# Side-chain replacements in a minibinder against an ArnR1-like protein

The target is an ArnR1-like winged helix-turn-helix domain-containing protein from Methanothrix. The sequence used here may represent a single domain of it.

Target sequence: MNQKRRTNDIIASEILKLCMNGASKTRIIHKANLNFLSAKSHIESLMNNGLMEAVPTGSKVIYRTTPKGAELSRVFGQFHSEIDKLFSYA

The binder is a 90-residue minibinder with three helices.

Starting design: SEEELEEEILQEQLTYYRRLGDALSKKEKKSIIRAFKKNLPFLQDFIKALVKRFKKSGKFTKKELKKIGMFMKGMLKALAIIIEEYEKAQ

In silico complex, binder last:
């Protein structure tokens, strides 16, 4: 990561990718390089939009990307890849 | 409101692309200008195809499809503004 600040859509896409097979909040914070409050905000937004769900698993909560979220993440990633090509081939 | 969200997204995208540009030489920016102009029709068609794909999936409401389209067009608009800034600086 060359820049410390990412756009909210990039962060959301990263979280959706991390949670394809399920991830704890702690794992999301660590892997997406977020703080606790930012992670809480993004998770709540993704769940409110039906892109991610909370699955209680024993004493922990696992966040899992929904089929809707997976489709959006895949297509959004394709668009970002096309944009990145413009800056990579300069 | 939707207008406020669109403005926030636009400002986030502009900030992001300006930071990317800070690392680019004048020649690299000129190459990016050419690549963007060459590929703009493809990027516009790509957005249309993505929205159609989401519509066919059946996973998104009409309101959500409208928001997805507006968001992606807004991202392209931010990039176009940045390209215009590069042109004026040449």
């Amino acid at each position: 990561m060359n820049q410390k600040r990412r756009t909210n859509d990039i962060i959301a896409s990263e979280i959706l990718k991390l949670c394809m097979n399920g991830a704890s909040k702690t794992r999301i914070i660590h892997k997406a390089n977020l703080n606790f409050l930012s992670a809480k905000s993004h998770i709540e937004s993704l769940m409110n939009n039906g892109l991610m769900e909370a699955v209680p698993t024993g004493s922990k909560v696992i966040y899992r990307t929904t089929p809707k979220g997976a489709e959006l993440s895949r297509v959004f990633g394709q668009f970002h890849s096309e944009i990145d090509k413009l800056f990579s081939y300069a | 409101s939707e207008e406020e969200l669109e403005e926030e997204i636009l400002q986030e995208q502009l900030t992001y692309y300006r930071r990317l540009g800070d690392a680019l030489s004048k020649k690299e920016k000129k190459s990016i200008i050419r690549a963007f102009k060459k590929n703009l029709p493809f990027l516009q068609d790509f957005i249309k195809a993505l929205v159609k794909r989401f519509k066919k999936s059946g996973k998104f409401t009409k309101k959500e499809l409208k928001k997805i389209g507006m968001f992606m067009k807004g991202m392209l608009k931010a990039l176009a503004i940045i390209i215009e800034e590069y042109e004026k600086a040449q």

The site runs along the target's C-terminal helix, where L72, V75, F76, F79, I83, L86 and F87 form a hydrophobic strip bordered by the charged K68, E71, R74 and E82. The target's N-terminal segment around T7 and D9 lies alongside. All structures and outcomes here are computed rather than measured, with each change judged by the predicted quality of the interface. Replacements are always in the binder, and each variant is built on and compared with the running best, initially the starting design.

Variant 1 combines Y16->F, R53->F and F54->M. Y16, in helix 1, rests against target T7 and I10. In helix 2, R53 forms a salt bridge with target E71, and F54 covers target E71, L72 and V75. The modelled interface deteriorates sharply, and the starting design is kept. No reliable pose emerges. Losing the salt bridge and reshaping nearby packing may both matter, but the three effects cannot be separated.

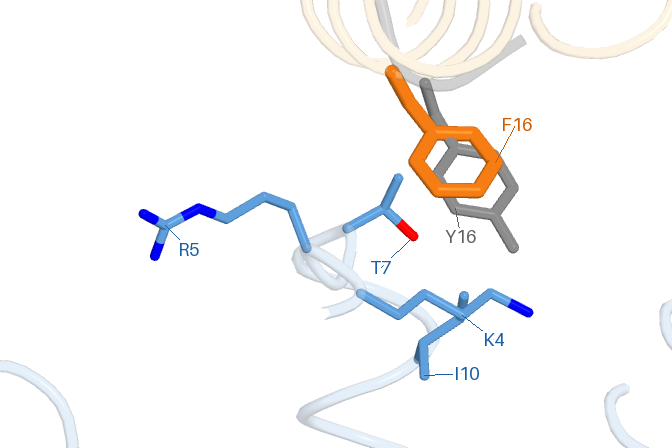
Y16->F beside target K4, R5, T7 and I10, with the old side chain gray, the new one orange and target residues blue. Here and below, any dashes link polar atoms that lie close in one sampled model; the text follows the consensus of the predictions, so the two can differ.

Variant 2 makes the single replacement F54->R, removing the ring that lies against target E71, L72 and V75. It is a poorer predicted binder and is set aside. Its placement on the target is uncertain. Although arginine could in principle pair with target E71, its charge probably suits the adjoining leucine and valine badly.

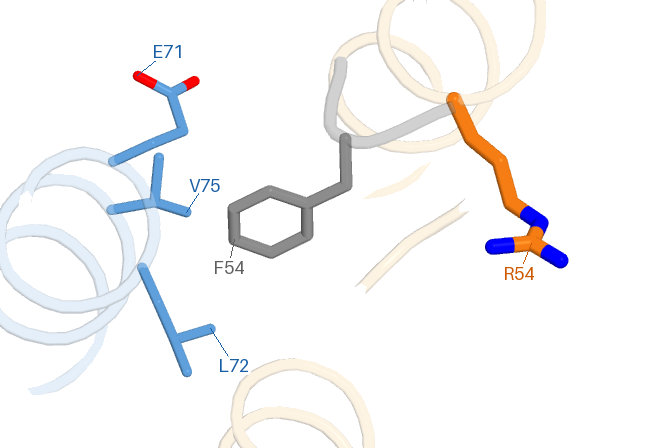
F54->R, overlaid on the earlier design's pose, with target E71, L72 and V75.

Variant 3 brings together S31->F and L43->E in helix 2 and L79->H in helix 3. S31 only grazes target A90, L43 meets target I83, and L79 meets target I83 and F87. The combination is predicted to be deleterious and is dropped. The new contacts cannot be assigned with confidence. Exchanging two leucines for polar residues beside the hydrophobic strip is a plausible cause, though the added phenylalanine may contribute.

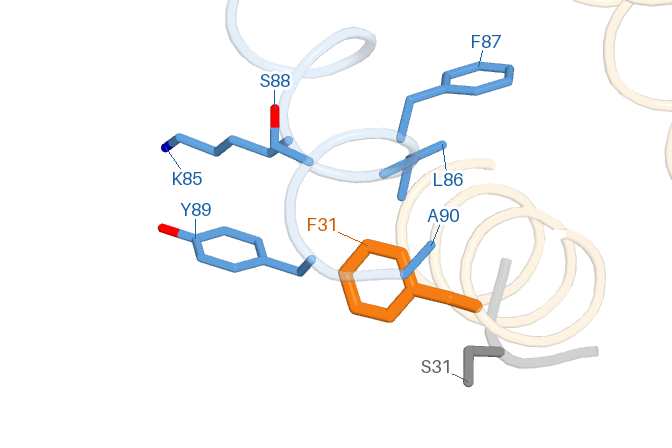
S31->F, overlaid on the earlier design's pose, with target residues K85 to A90.

Variant 4 introduces A35->K in helix 2, where alanine scarcely reaches target L86. The modelled interface improves, and this becomes the running best. K35 lies along target L86 and donates a hydrogen bond to the backbone of target S88, while binder E28 gains contact with target Y89. Lysine probably helps in two ways: its methylene groups supply packing, and its amino group reaches a backbone carbonyl at the end of the target helix.

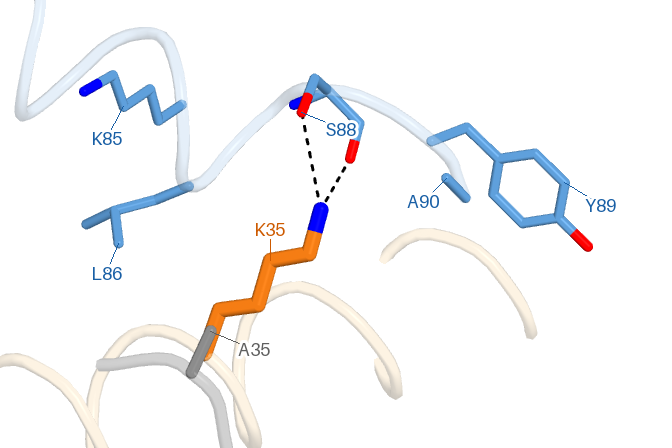
A35->K with target K85, L86, S88 and Y89.

Variant 5 carries M72->D in helix 3, where methionine sits against target F76 and F79. The replacement is predicted to be strongly deleterious and is not retained. The complex has no dependable arrangement. Aspartate is short and costly to strip of water, so it is likely a poor substitute for a flexible nonpolar chain beside two aromatic rings.

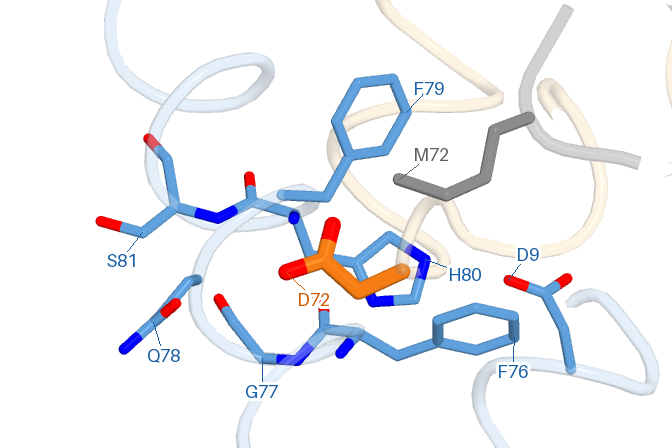
M72->D, overlaid on the earlier design's pose, with target F76, F79 and their neighbours.

Variant 6 combines L20->A in helix 1 with F42->L and I47->V in helix 2. The original residues touch target F87, E82 and F79, respectively. The result is a poorer predicted binder, so the running best stands. V47 still reaches target F79, but neither A20 nor L42 keeps a consistent contact. All three side chains shrink, which suggests lost packing without singling out one position.

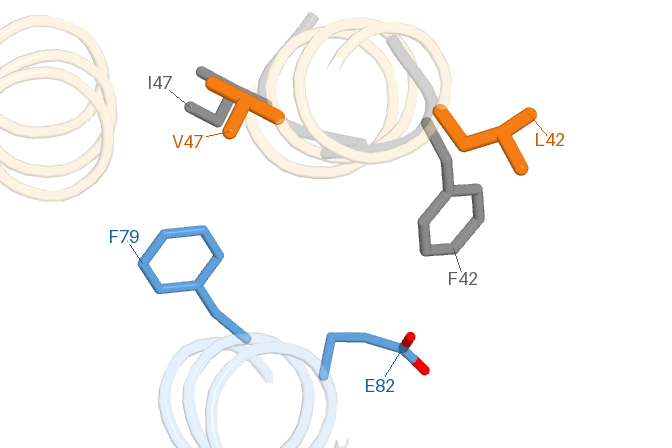
I47->V and F42->L with target F79 and E82.

Variant 7 contains K27->M, F36->L and F60->T. In helix 2, K27 touches and hydrogen-bonds to target Y89, and F36 contacts target L86. F60, in the following loop, leans on target K68. The modelled interface deteriorates greatly, and none of these replacements is kept. Without a trustworthy pose, the explanation is tentative: removing two rings and a hydrogen-bond donor may loosen both ends of the site.

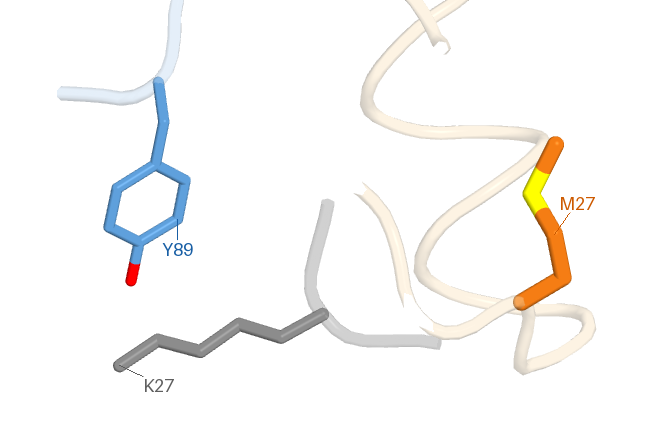
K27->M, overlaid on the earlier design's pose, with target Y89.

Variant 8 makes the replacement M75->T in helix 3, where methionine contacts target F79. It is predicted to be beneficial and joins K35 in the running best. T75 retains that contact. Elsewhere, binder Y16, S31 and F46 gain contacts while Q13, F36 and N39 lose some. A shorter, beta-branched side chain may fit this space more easily, although the contacts give no clear explanation.

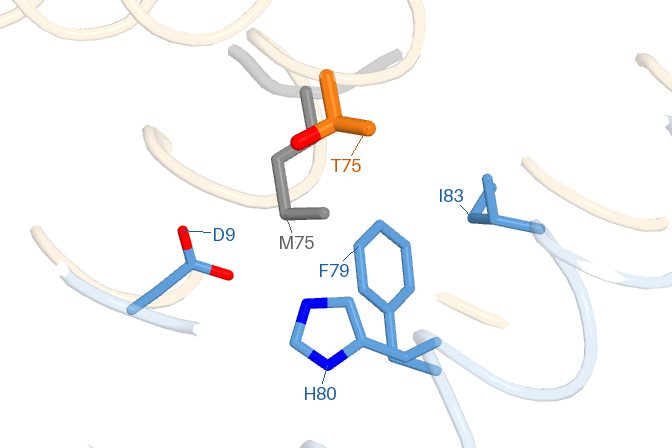
M75->T with target D9, F79, H80 and I83.

Variant 9 introduces F71->I one turn away in helix 3, where the ring touches target D9, F76 and F79. This is a far better predicted binder and becomes the running best. I71 keeps the contacts with target D9 and F76. In helix 1, E12 now packs against target N8, and Q13 touches target T7 and regains a hydrogen bond to D9. Removing the bulky ring may let the target's N-terminal segment settle against the binder.

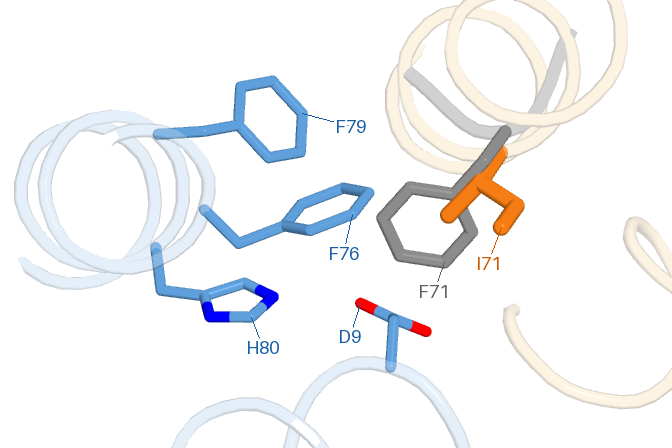
F71->I with target D9, F76, F79 and H80.

Variant 10 combines L50->V and R53->D in helix 2 with E64->R in helix 3. L50 contacts target V75 and F79, R53 pairs with target E71 and hydrogen-bonds to Q78, and E64 pairs with target K68. The set is predicted to be neutral and is not adopted. V50 touches only target V75, and D53 has no lasting partner. R64 forms hydrogen bonds with target N49, though it lies near the like charge of K68. These new bonds may offset the losses, or the two salt bridges may contribute little.

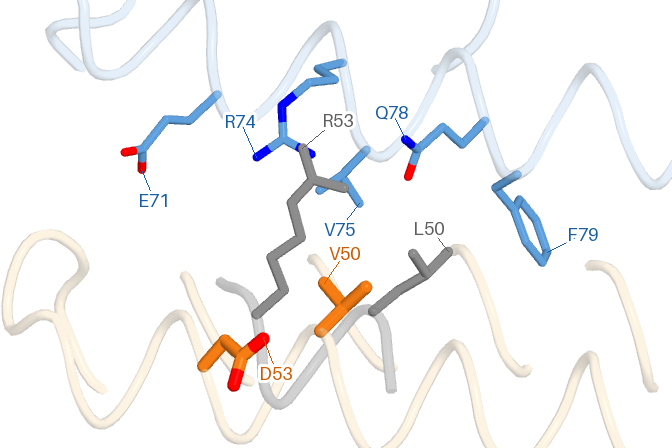
R53->D and L50->V with target E71, R74, V75, Q78 and F79.

Variant 11 carries F46->L in helix 2, where the ring lies over target Q78 and E82. Predicted binding is about the same, leaving the running best in place. L46 keeps only the contact with target E82, suggesting that this polar border does not require an aromatic ring.

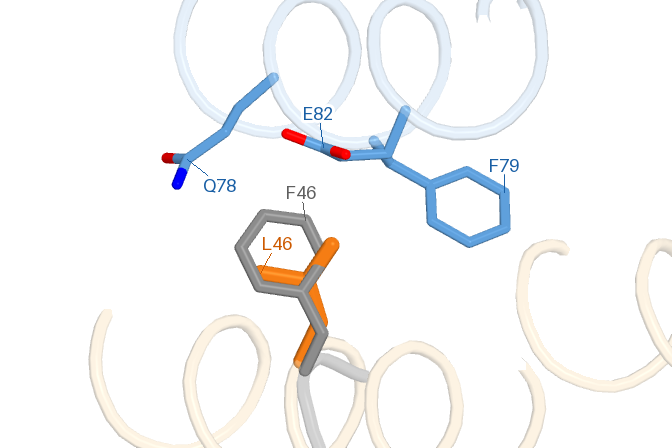
F46->L with target Q78, F79 and E82.

Variant 12 makes the replacement I32->F in helix 2, where isoleucine touches target F87. The modelled interface neither improves nor deteriorates appreciably, and the running best is unchanged. F32 spans target L86 and F87. There appears to be room for the ring, but an extra contact need not bring an advantage.

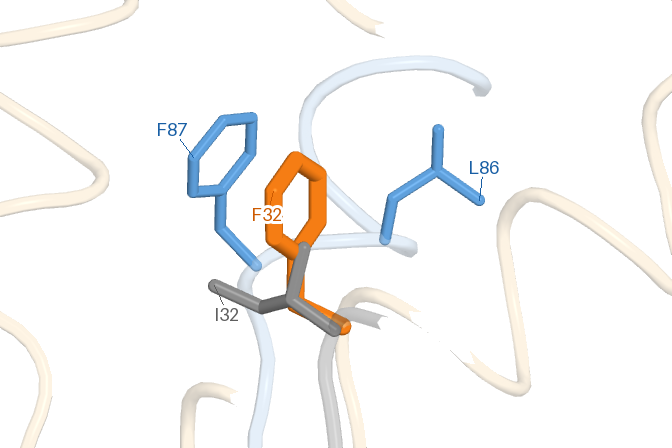
I32->F with target L86 and F87.

Variant 13 introduces F46->Y, adding a hydroxyl to the ring beside target Q78 and E82. The replacement is predicted to be neutral and is left out. Y46 keeps both contacts but makes no hydrogen bond to the target, so the hydroxyl probably adds little.

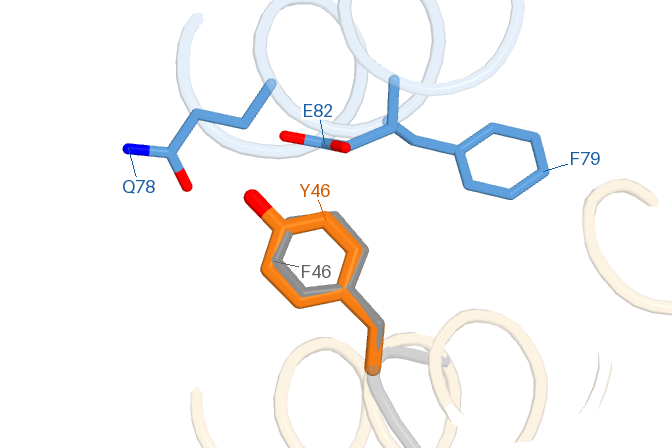
F46->Y with target Q78, F79 and E82.

Variant 14 groups E28->Q, I32->F and F46->L, all in helix 2. E28 touches target Y89, I32 touches target F87, and F46 touches target Q78 and E82. It is a comparable predicted binder and does not displace the running best. Q28 still meets target Y89, F32 adds target L86, and L46 loses target Q78. Binder R53 also loses its salt bridge to target E71, another hint that this pairing is dispensable.

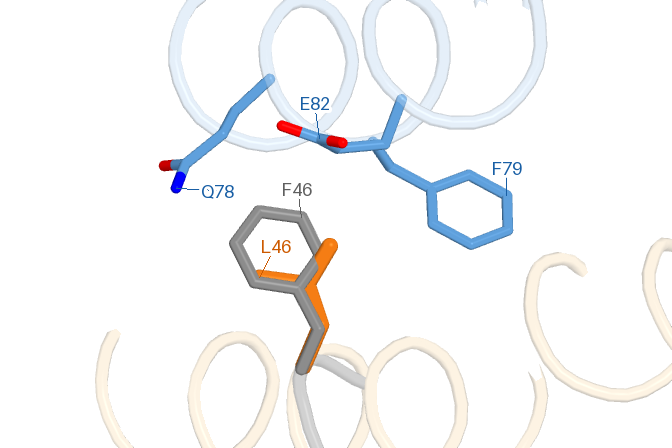
F46->L with target Q78, F79 and E82.

Variant 15 carries K59->L in the loop between helices 2 and 3, where lysine rests on target P67 and K68. The modelled interface holds roughly steady, and K59 stays. L59 contacts only target K68. This peripheral position seems not to depend on a positive charge.

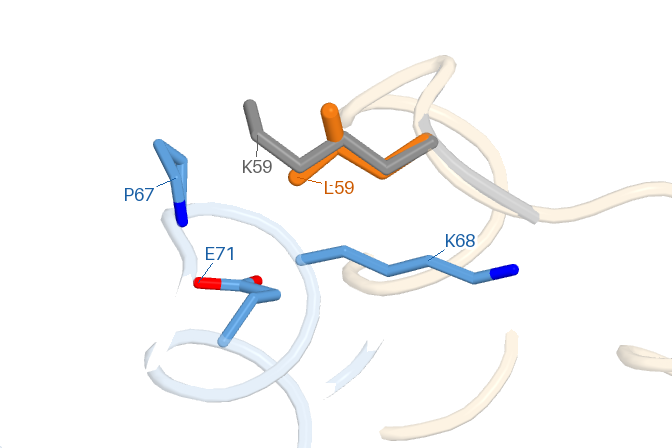
K59->L with target P67, K68 and E71.

Variant 16 makes the replacement T75->I in helix 3, where threonine now contacts target F79 and I83. The effect is predicted to be neutral, so T75 remains. I75 touches the same pair. Because both side chains are beta-branched, threonine's earlier advantage over methionine more likely reflects its shape than its hydroxyl.

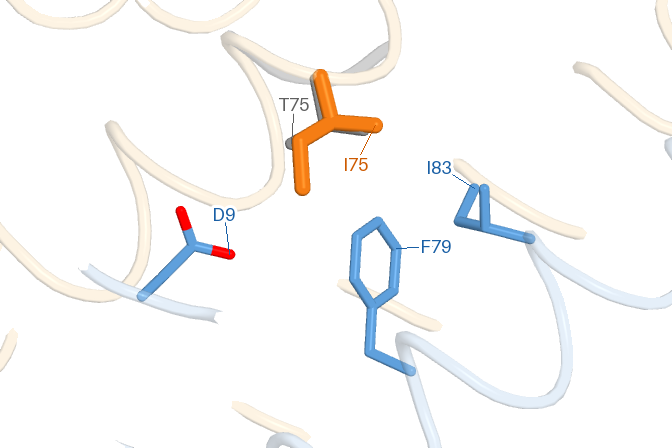
T75->I with target D9, F79 and I83.

Variant 17 introduces M72->D with I71 and T75 now nearby in helix 3. The methionine still lies against target F76 and F79. This is a much poorer predicted binder and is discarded. Once again the binder cannot be placed reliably. The same result in two backgrounds supports the inference that this aromatic patch does not tolerate a buried carboxylate.

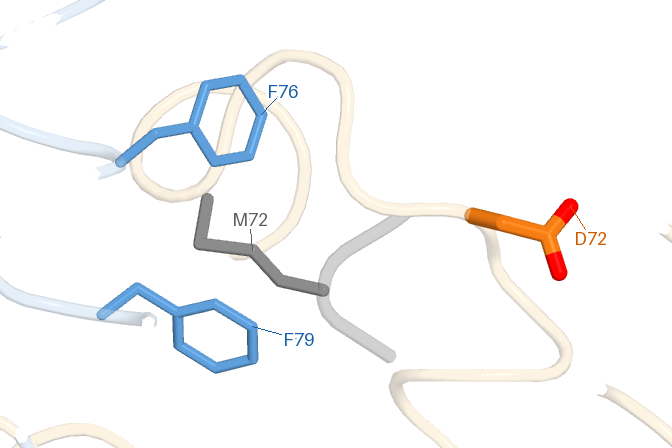
M72->D, overlaid on the earlier design's pose, with target F76 and F79.

Variant 18 combines I32->F and F54->L in helix 2 with L79->I in helix 3. I32 contacts target F87, F54 covers target E71, L72 and V75, and L79 meets target I83 and F87. The modelled interface improves, and all three replacements enter the running best. F32 spans target L86 and F87, L54 keeps the old ring's partners, and I79 touches only target I83. Binder M72 and L76 gain contacts with target V75 and F79, respectively. Since I32->F alone is predicted to be neutral, the gain probably involves one or both of the other replacements, perhaps through joint repacking along the strip.

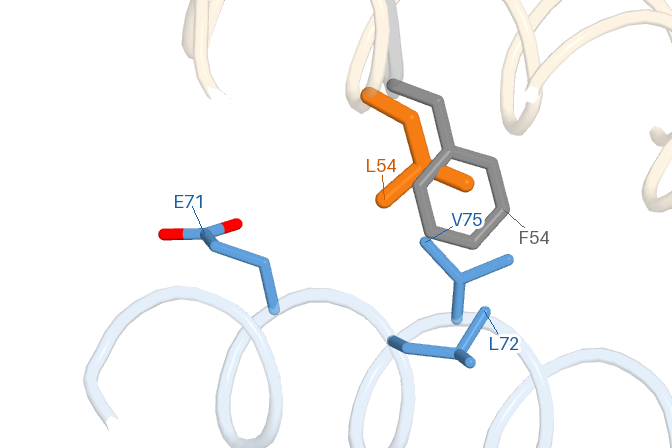
F54->L with target E71, L72 and V75.

The best design overall is variant 18, which carries I32->F, A35->K, F54->L, F71->I, M75->T and L79->I. It is a far better predicted binder than the starting design, and its interface is modelled with confidence.

Final design: SEEELEEEILQEQLTYYRRLGDALSKKEKKSFIRKFKKNLPFLQDFIKALVKRLKKSGKFTKKELKKIGMIMKGTLKAIAIIIEEYEKAQ

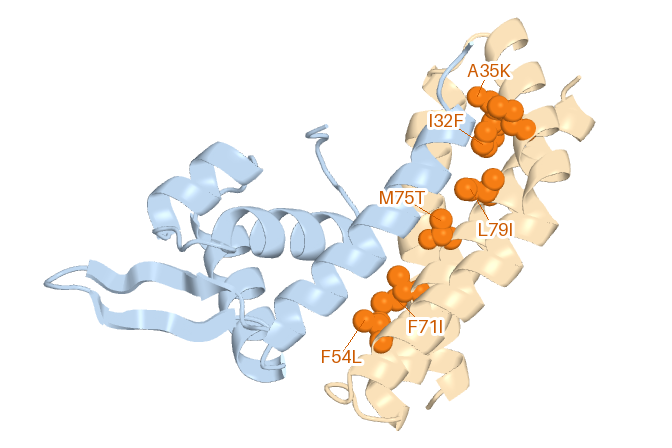
The final complex, with the target pale blue, the binder pale orange and side chains that differ from the start shown as orange spheres.

For this target, the predictions favor continuous, largely nonpolar coverage of the strip from L72 to F87. Binder L54, F60 and I68 cover one end, I47, L50, M72 and L76 the middle, and Y17, L20, F32 and I79 the other end. Fit appears to matter more than bulk: position 71 favors isoleucine over phenylalanine, and position 75 favors threonine or isoleucine over methionine. Polar contacts flank this core, with binder E12 and Q13 bonding to target N8 and D9, and a lysine at position 35 reaching the backbone at the end of the target helix. Binder position 46 accepts phenylalanine, leucine or tyrosine, and position 59 accepts lysine or leucine.

The predictions disfavor charge against the strip, most clearly aspartate at binder position 72 and also arginine at 54. On the weaker evidence of combined replacements, they also argue against polar residues at 43 and 79, and against trimming several packing residues, such as L20, F42 and I47, at once.